The target is a Roadblock/LC7 domain protein from Thermaceae.

Target sequence: MKHELDRILQTLCQALPEATGAVVASSEGLVVASYPEDLEPTRVAVMAALAHELGQRVASTLSQGNFHEATVCGEQGCVSLYSIDGGVLLAVQLPAGVNLGLVHLEARSSAYRIRQALRPSSPGF

Starting antibody Fv, with heavy and light chains each numbered sequentially: VH: QVQLQESGPGLVKPSETLSLTCSVSGGSISNHSWTWIRQPPGKGLEWVGYIILYRFTNYNPSLKSRITISVAPSKNHFSLELTSMTAADTAVYYCARRSVRLFGAIHYWGQGTLVTVSS VL: DIVMTQSPVSLPVTPGEPASISCNSSQSYNDSNGISVLDWYLQKPGQSPKLMIYLVSFRAFGVPDRFSGSGSGTDFTLKISRVEAEDVGVYYCMQLLQNQYTFGPGTRVDIK

The predicted pose of the binder on its target:
Amino acid sequence: MKHELDRILQTLCQALPEATGAVVASSEGLVVASYPEDLEPTRVAVMAALAHELGQRVASTLSQGNFHEATVCGEQGCVSLYSIDGGVLLAVQLPAGVNLGLVHLEARSSAYRIRQALRPSSPGF
Amino acid sequence: QVQLQESGPGLVKPSETLSLTCSVSGGSISNHSWTWIRQPPGKGLEWVGYIILYRFTNYNPSLKSRITISVAPSKNHFSLELTSMTAADTAVYYCARRSVRLFGAIHYWGQGTLVTVSS
Amino acid sequence: DIVMTQSPVSLPVTPGEPASISCNSSQSYNDSNGISVLDWYLQKPGQSPKLMIYLVSFRAFGVPDRFSGSGSGTDFTLKISRVEAEDVGVYYCMQLLQNQYTFGPGTRVDIK
């Protein structure tokens, strides 16, 4: 499971060579998987969970439905967040000036693959 | 408000397996992370491990070969099993939950249950 | 392995006087400017630990403003500007780093 998530994140970062890291985190801010291996992902996961909670509040308060995604940008770059399944987030770290359209395309595809990988494969209990 | 309560045996024989359960009330166990922490009598706190999404676990490296943390979603419980108990494992065991709004700080604690290992 | 240390081990105080507790981590987050996920807990006798400070310097709800936290990198400090009798207990720092929670060994604060 973790090994499969690592492969999905590696593929994402290969498709987005400008990405400086990718993290799969719980919505409570704990790391499930990250890439590259030398990334220290702890603060990314903590901050992604907080941004998700704020984003959910914004979406709910403004009658926009459930949180899907958000991008937070500063002078040095962005972090894009994608909801996978209510309890799981994908966070992608990016430098300034990247093509966000391409980022969203690749990250949504990876989020779908992560969702599929997280589904139980048990025989039907 | 979320409340946590540990339950299990107070006495375990050396070399046997400890099994503890934490009951969660005032909230759902689904989509959360759940944590075990222990404290030997008169000593400091030690993180044991946590479980995410009922299946992704991370354990204290010093204990990891002996730990199993699991979730029973239908019962709103999560559990700790610790194998090969020795006197060094005598401790108060706490179940706990972190808070997103407090940047992952462990805000919700059970009352703790003392587990004694004696022959 | 991440190792946390605290000093002093025991801190007897006179009510109304300041107290200062140090916490040191063997590792940091690999940048000089980012905030640390470092928290402080108070465990009063016979009770579960209670969160006092999170993210180095932010007081948890209901924590009096006589408590303050500071620090960066590997060195952190909890200060109590004027100790009260209710502040007695053991103070623990805790860091979340490399997906691990690591507690300091604790500092016992007692009234002289």

All structures and mutation effects here are computational predictions, not measurements.

## Variant 1

Does heavy S99T hurt or help binding to the target?

Prediction: Neither. Serine and threonine both lack a steady target contact at this CDR-H3 position, so the added methyl group appears to offer little. The starting sequence remains the working design.

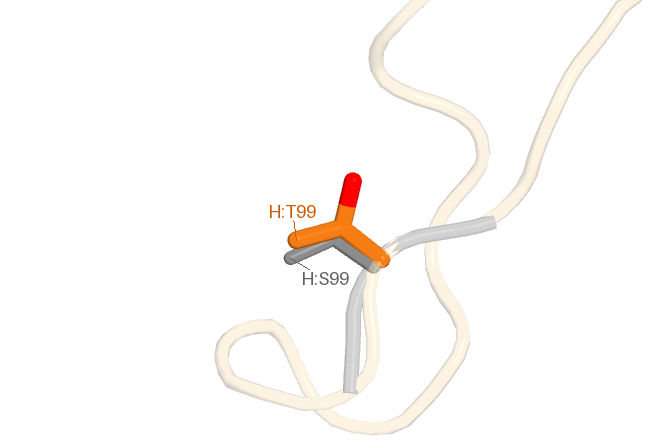
Heavy S99T, with no target residue near enough to draw; close-ups show old side chains in gray, new ones in orange and target residues in blue. The close-ups each come from a single predicted structure, whose polar contacts are dashed; the description keeps to bonds found in a majority of the models.

## Variant 2

What does light Y101G do to affinity for the target?

Prediction: It lowers it. Light Tyr101 in CDR-L3 only grazes target Leu30, but with glycine there, heavy Arg98 also loses its hydrogen bond to the backbone of target Glu28. The ring may support neighboring loops, and it is kept.

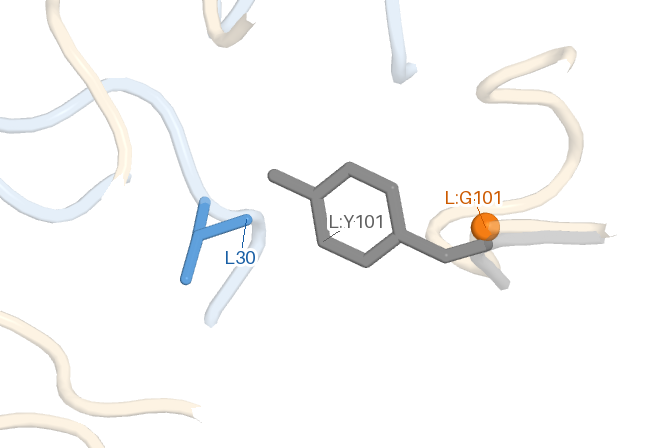
Light Y101G beside target Leu30.

## Variant 3

Would swapping the working design for the light Y29S variant improve our hit?

Prediction: No, it is a setback. Light Tyr29 in CDR-L1 rests against target Arg43, whereas the small serine only skims that residue and target Glu40. Backbone hydrogen bonds from light Ile35 to target Arg43 and light Asn99 to target Thr42 also vanish, suggesting that the ring helps seat the light chain. Tyrosine stays.

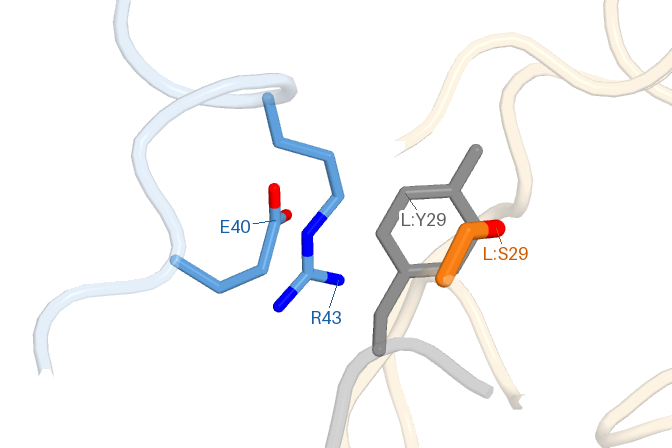
Light Y29S with target Glu40 and Arg43.

## Variant 4

A colleague thinks heavy Y50I + light L97N binds more poorly than the working design. Is that so?

Prediction: Yes, poorer binding is expected. Heavy Ile50 preserves the contact with target Leu30, but polar light Asn97 gives up leucine's packing against target Glu40. Heavy Phe56 also loses touch with target Leu5. Neither mutation is tested alone, and both are dropped.

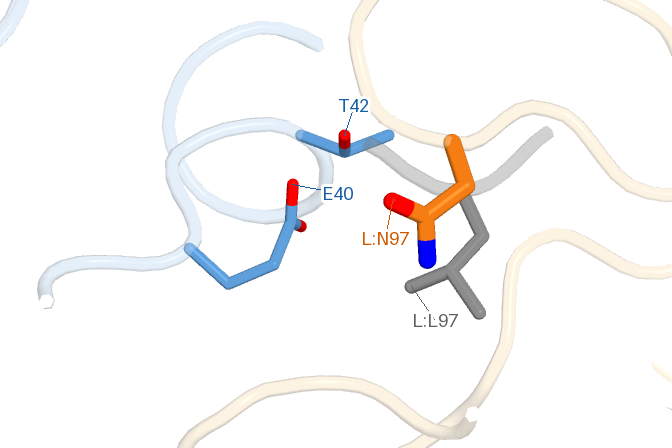
Light L97N with target Glu40 and Thr42.

## Variant 5

Would one anticipate light L96E to bind less well than the working design?

Prediction: No, comparable binding is anticipated. Glutamate lies against target Thr42 as this CDR-L3 leucine does, perhaps using the nonpolar stem of its side chain. Light Asn99 loses its backbone hydrogen bond to target Thr42 at no evident cost. The working design is unchanged.

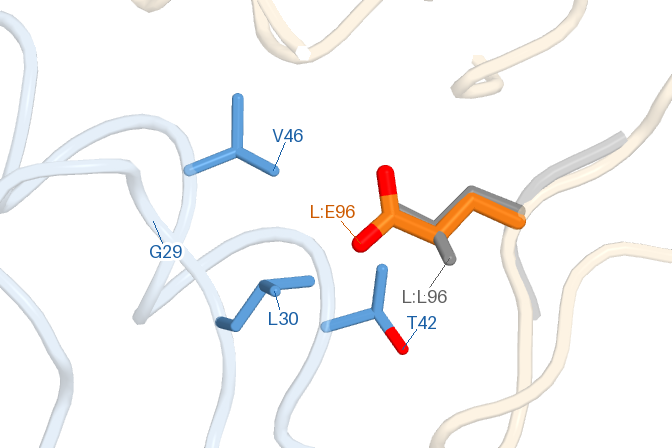
Light L96E among target Gly29, Leu30, Thr42 and Val46.

## Variant 6

Could heavy N31K + heavy Y50L give the binder a tighter hold?

Prediction: No, the hold stays similar. In CDR-H1, lysine loses asparagine's faint contacts around target Glu28, and heavy His32 and Ser33 each lose a hydrogen bond to that glutamate. New packing, of heavy Ser33 with target Glu28 and heavy Phe56 with target Val88, may compensate. Heavy Leu50 still covers target Leu30, so a ring seems optional there. Neither mutation is kept.

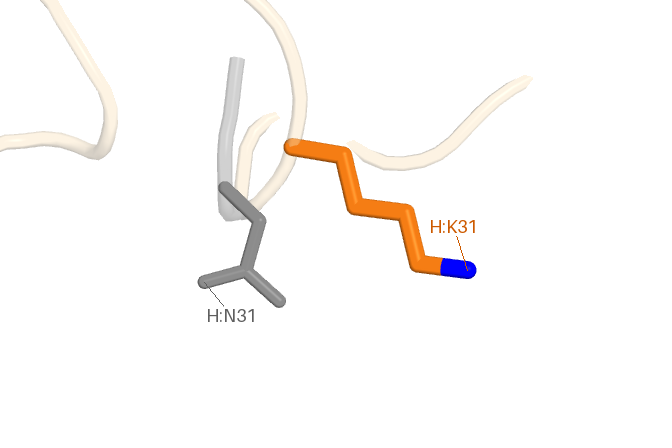
Heavy N31K, with the old binder overlaid on the new pose and no target residue near enough to draw.

## Variant 7

Does light I35L help binding or hurt it?

Prediction: Neither. This CDR-L1 residue makes a backbone hydrogen bond to target Arg43, which survives the exchange of similar hydrophobic side chains. The contacts of heavy Phe56 with target Leu5 and light Asn99 with target Thr42 lapse without apparent penalty. Isoleucine stays.

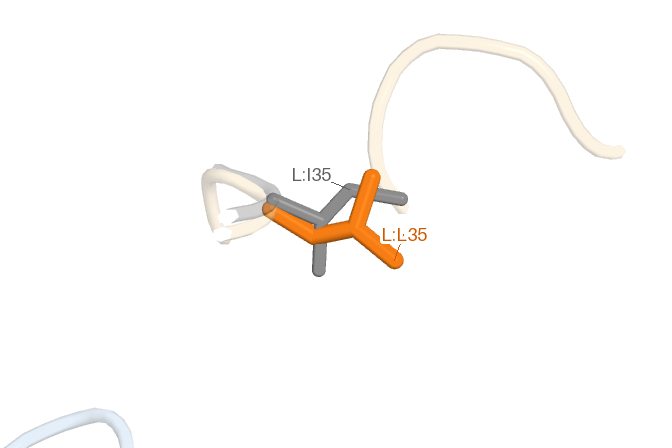
Light I35L, with no target residue within drawing range.

## Variant 8

How does light Y29G + light D31N affect affinity?

Prediction: It lowers it. Glycine removes the ring lying against target Arg43, and neutral asparagine cannot keep aspartate's salt bridge to the same arginine. Light-chain backbone hydrogen bonds to target Thr42 and Arg43 disappear too. Variant 3 suggests that losing the ring could be enough, leaving the value of the charge unresolved. Both mutations are discarded.

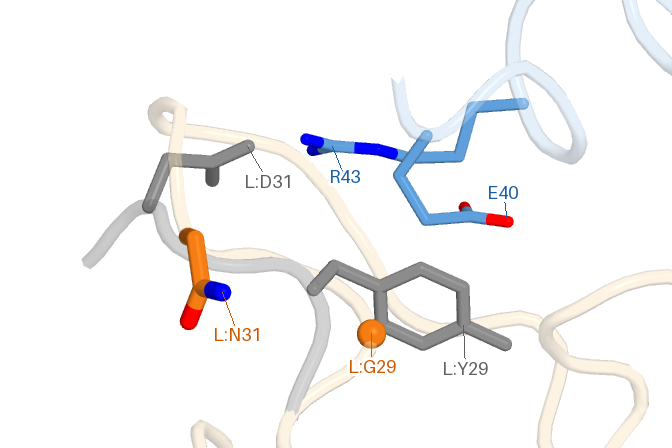
Light Y29G + light D31N with target Glu40 and Arg43.

## Variant 9

Would replacing the working design with the heavy N58K variant improve our hit?

Prediction: Yes, it is an improvement. Neither residue at this CDR-H2 position touches the target steadily, and the only contact change is that heavy Phe56 leaves target Leu5. The contacts do not explain the gain. Heavy N58K joins the working design.

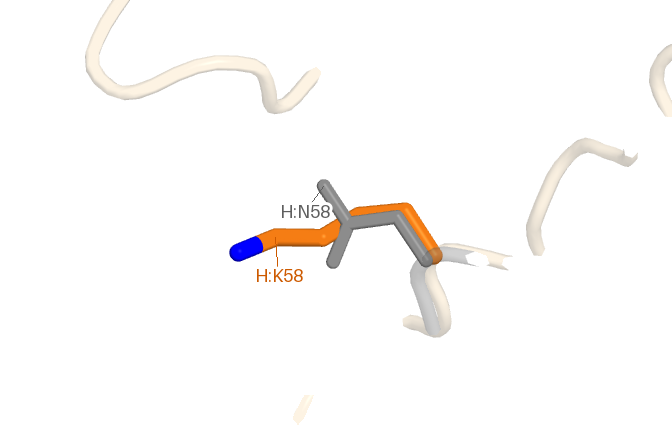
Heavy N58K, with no target residue close enough to show.

## Variant 10

Is it true, as a colleague suspects, that adding heavy I106K weakens binding?

Prediction: No, stronger binding is expected. This CDR-H3 position has no lasting target contact before or after, but the interface shifts. Heavy Val100 moves from target Ala49 to Leu50, heavy Ile52 gains target Val32, and heavy Phe56 regains target Leu5, while heavy Arg98 releases target Glu28 and Leu30. Lysine may act indirectly by changing how the loop sits. The working design now carries heavy N58K + heavy I106K.

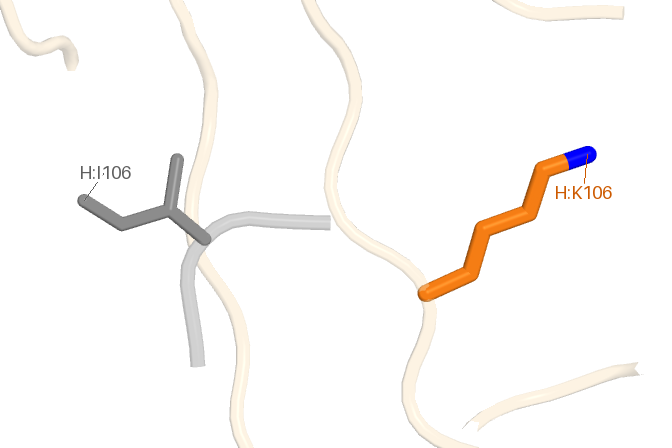
Heavy I106K, with the old binder overlaid on the new pose and no target residue in drawing range.

## Variant 11

Should we anticipate weaker binding from heavy H32A + heavy R101S than from the working design?

Prediction: No, binding should be comparable. Alanine gives up histidine's hydrogen bond and packing with target Glu28. In CDR-H3, serine replaces the salt bridge to target Glu53 with a hydrogen bond, but also removes a positive charge near target Arg57. That relief, along with new packing of heavy Phe103 against target Glu53 and Arg57, may offset the losses. The pair is not adopted.

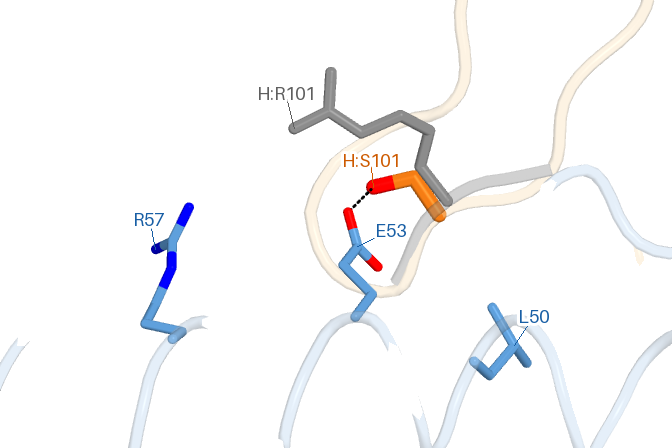
Heavy R101S with target Leu50, Glu53 and Arg57.

## Variant 12

Could heavy S99T + light D31T tighten the hold on the target?

Prediction: Yes, the modelled hold is tighter. Light Thr31 trades the salt bridge with target Arg43 for hydrogen bonds to it, one involving backbone. Heavy Ser99 by now leans on target Glu28, which threonine only brushes, and light Gln98 and Asn99 lose contacts. The neutral result of variant 1 hints that light D31T matters more, but the background has changed, so credit stays with the pair. Both enter the working design.

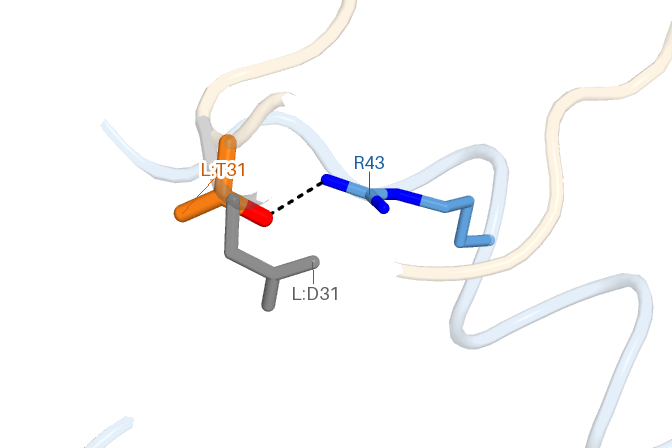
Light D31T beside target Arg43.

## Variant 13

Does heavy I52L + light G34A hurt or help binding?

Prediction: It hurts greatly. Heavy Ile52 in CDR-H2 nestles against target Leu30 and Val32. Leucine, branched farther from the backbone, keeps the former but exchanges the latter for polar target Ser26. Light Ala34 presses on target Arg43, which glycine scarcely reaches, while heavy Asn31 and Phe56 lose target Gly86 and Leu5, respectively. Poorer hydrophobic fit or the loss of glycine's flexibility could be responsible. Neither mutation is kept.

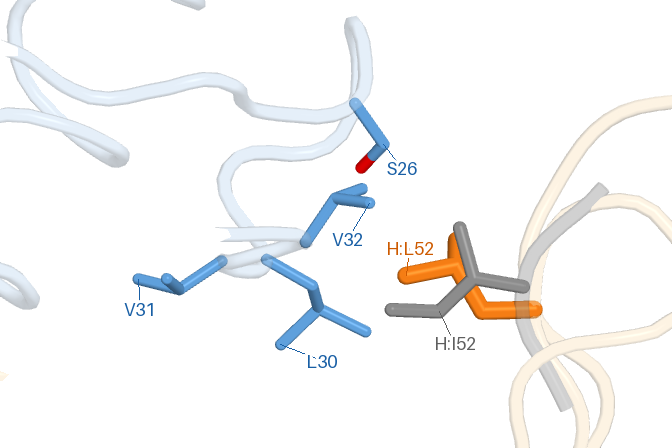
Heavy I52L with target Ser26, Leu30, Val31 and Val32.

## Variant 14

What happens to affinity with heavy I52T + light S36T?

Prediction: It falls sharply. The smaller, more polar heavy Thr52 retains target Leu30 but loses Val32, and light position 36 makes no steady contact either way. Heavy Arg55 loses its hydrogen bond to the backbone of target Leu118, among other losses, and new contacts from heavy Tyr54 evidently do not compensate. Together with variant 13, this points to heavy Ile52 as important, although neither variant isolates it. Both mutations are dropped.

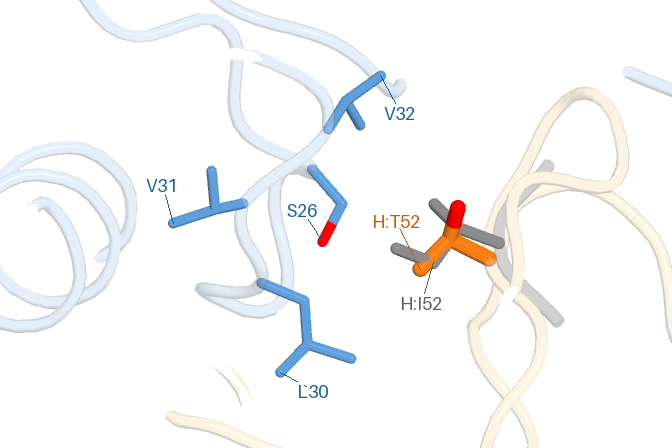
Heavy I52T with target Ser26, Leu30, Val31 and Val32.

## What the predictions favor

The best design carries heavy N58K + heavy S99T + heavy I106K + light D31T and is predicted to bind far better than the start.

Final sequence: VH: QVQLQESGPGLVKPSETLSLTCSVSGGSISNHSWTWIRQPPGKGLEWVGYIILYRFTKYNPSLKSRITISVAPSKNHFSLELTSMTAADTAVYYCARRTVRLFGAKHYWGQGTLVTVSS VL: DIVMTQSPVSLPVTPGEPASISCNSSQSYNTSNGISVLDWYLQKPGQSPKLMIYLVSFRAFGVPDRFSGSGSGTDFTLKISRVEAEDVGVYYCMQLLQNQYTFGPGTRVDIK

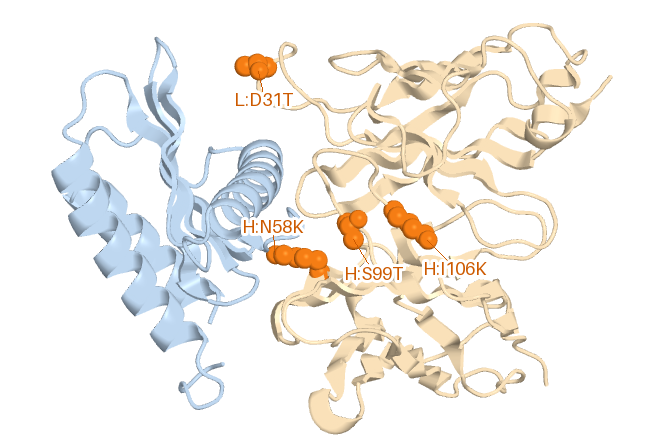
The final complex, with the target pale blue, the binder pale orange and side chains that differ from the start as orange spheres.

The predictions favor a hydrophobic CDR-H2 over target Leu30, Val32, Val88 and Leu118, with isoleucine at heavy 52 supported by heavy Tyr50, Leu53 and Phe56. The target's acidic residues take polar or positive partners: Glu28 meets heavy His32, Ser33 and Arg97, while Glu53 meets heavy Arg101, although heavy 32 and 101 tolerate joint replacement. Heavy Val100 and Leu102 cover target Leu50.

Around target Thr42 and Arg43, the favored arrangement has tyrosine at light 29 and a hydrogen-bonding threonine at light 31, where a salt bridge appears unnecessary. Lysines at heavy 58 and 106 are favored despite making no steady target contact.

The predictions argue against trading light Tyr29 or Tyr101 for very small residues. Less certainly, because the evidence comes from paired mutations, they also discourage making light Leu97 polar or replacing heavy Ile52, even with leucine.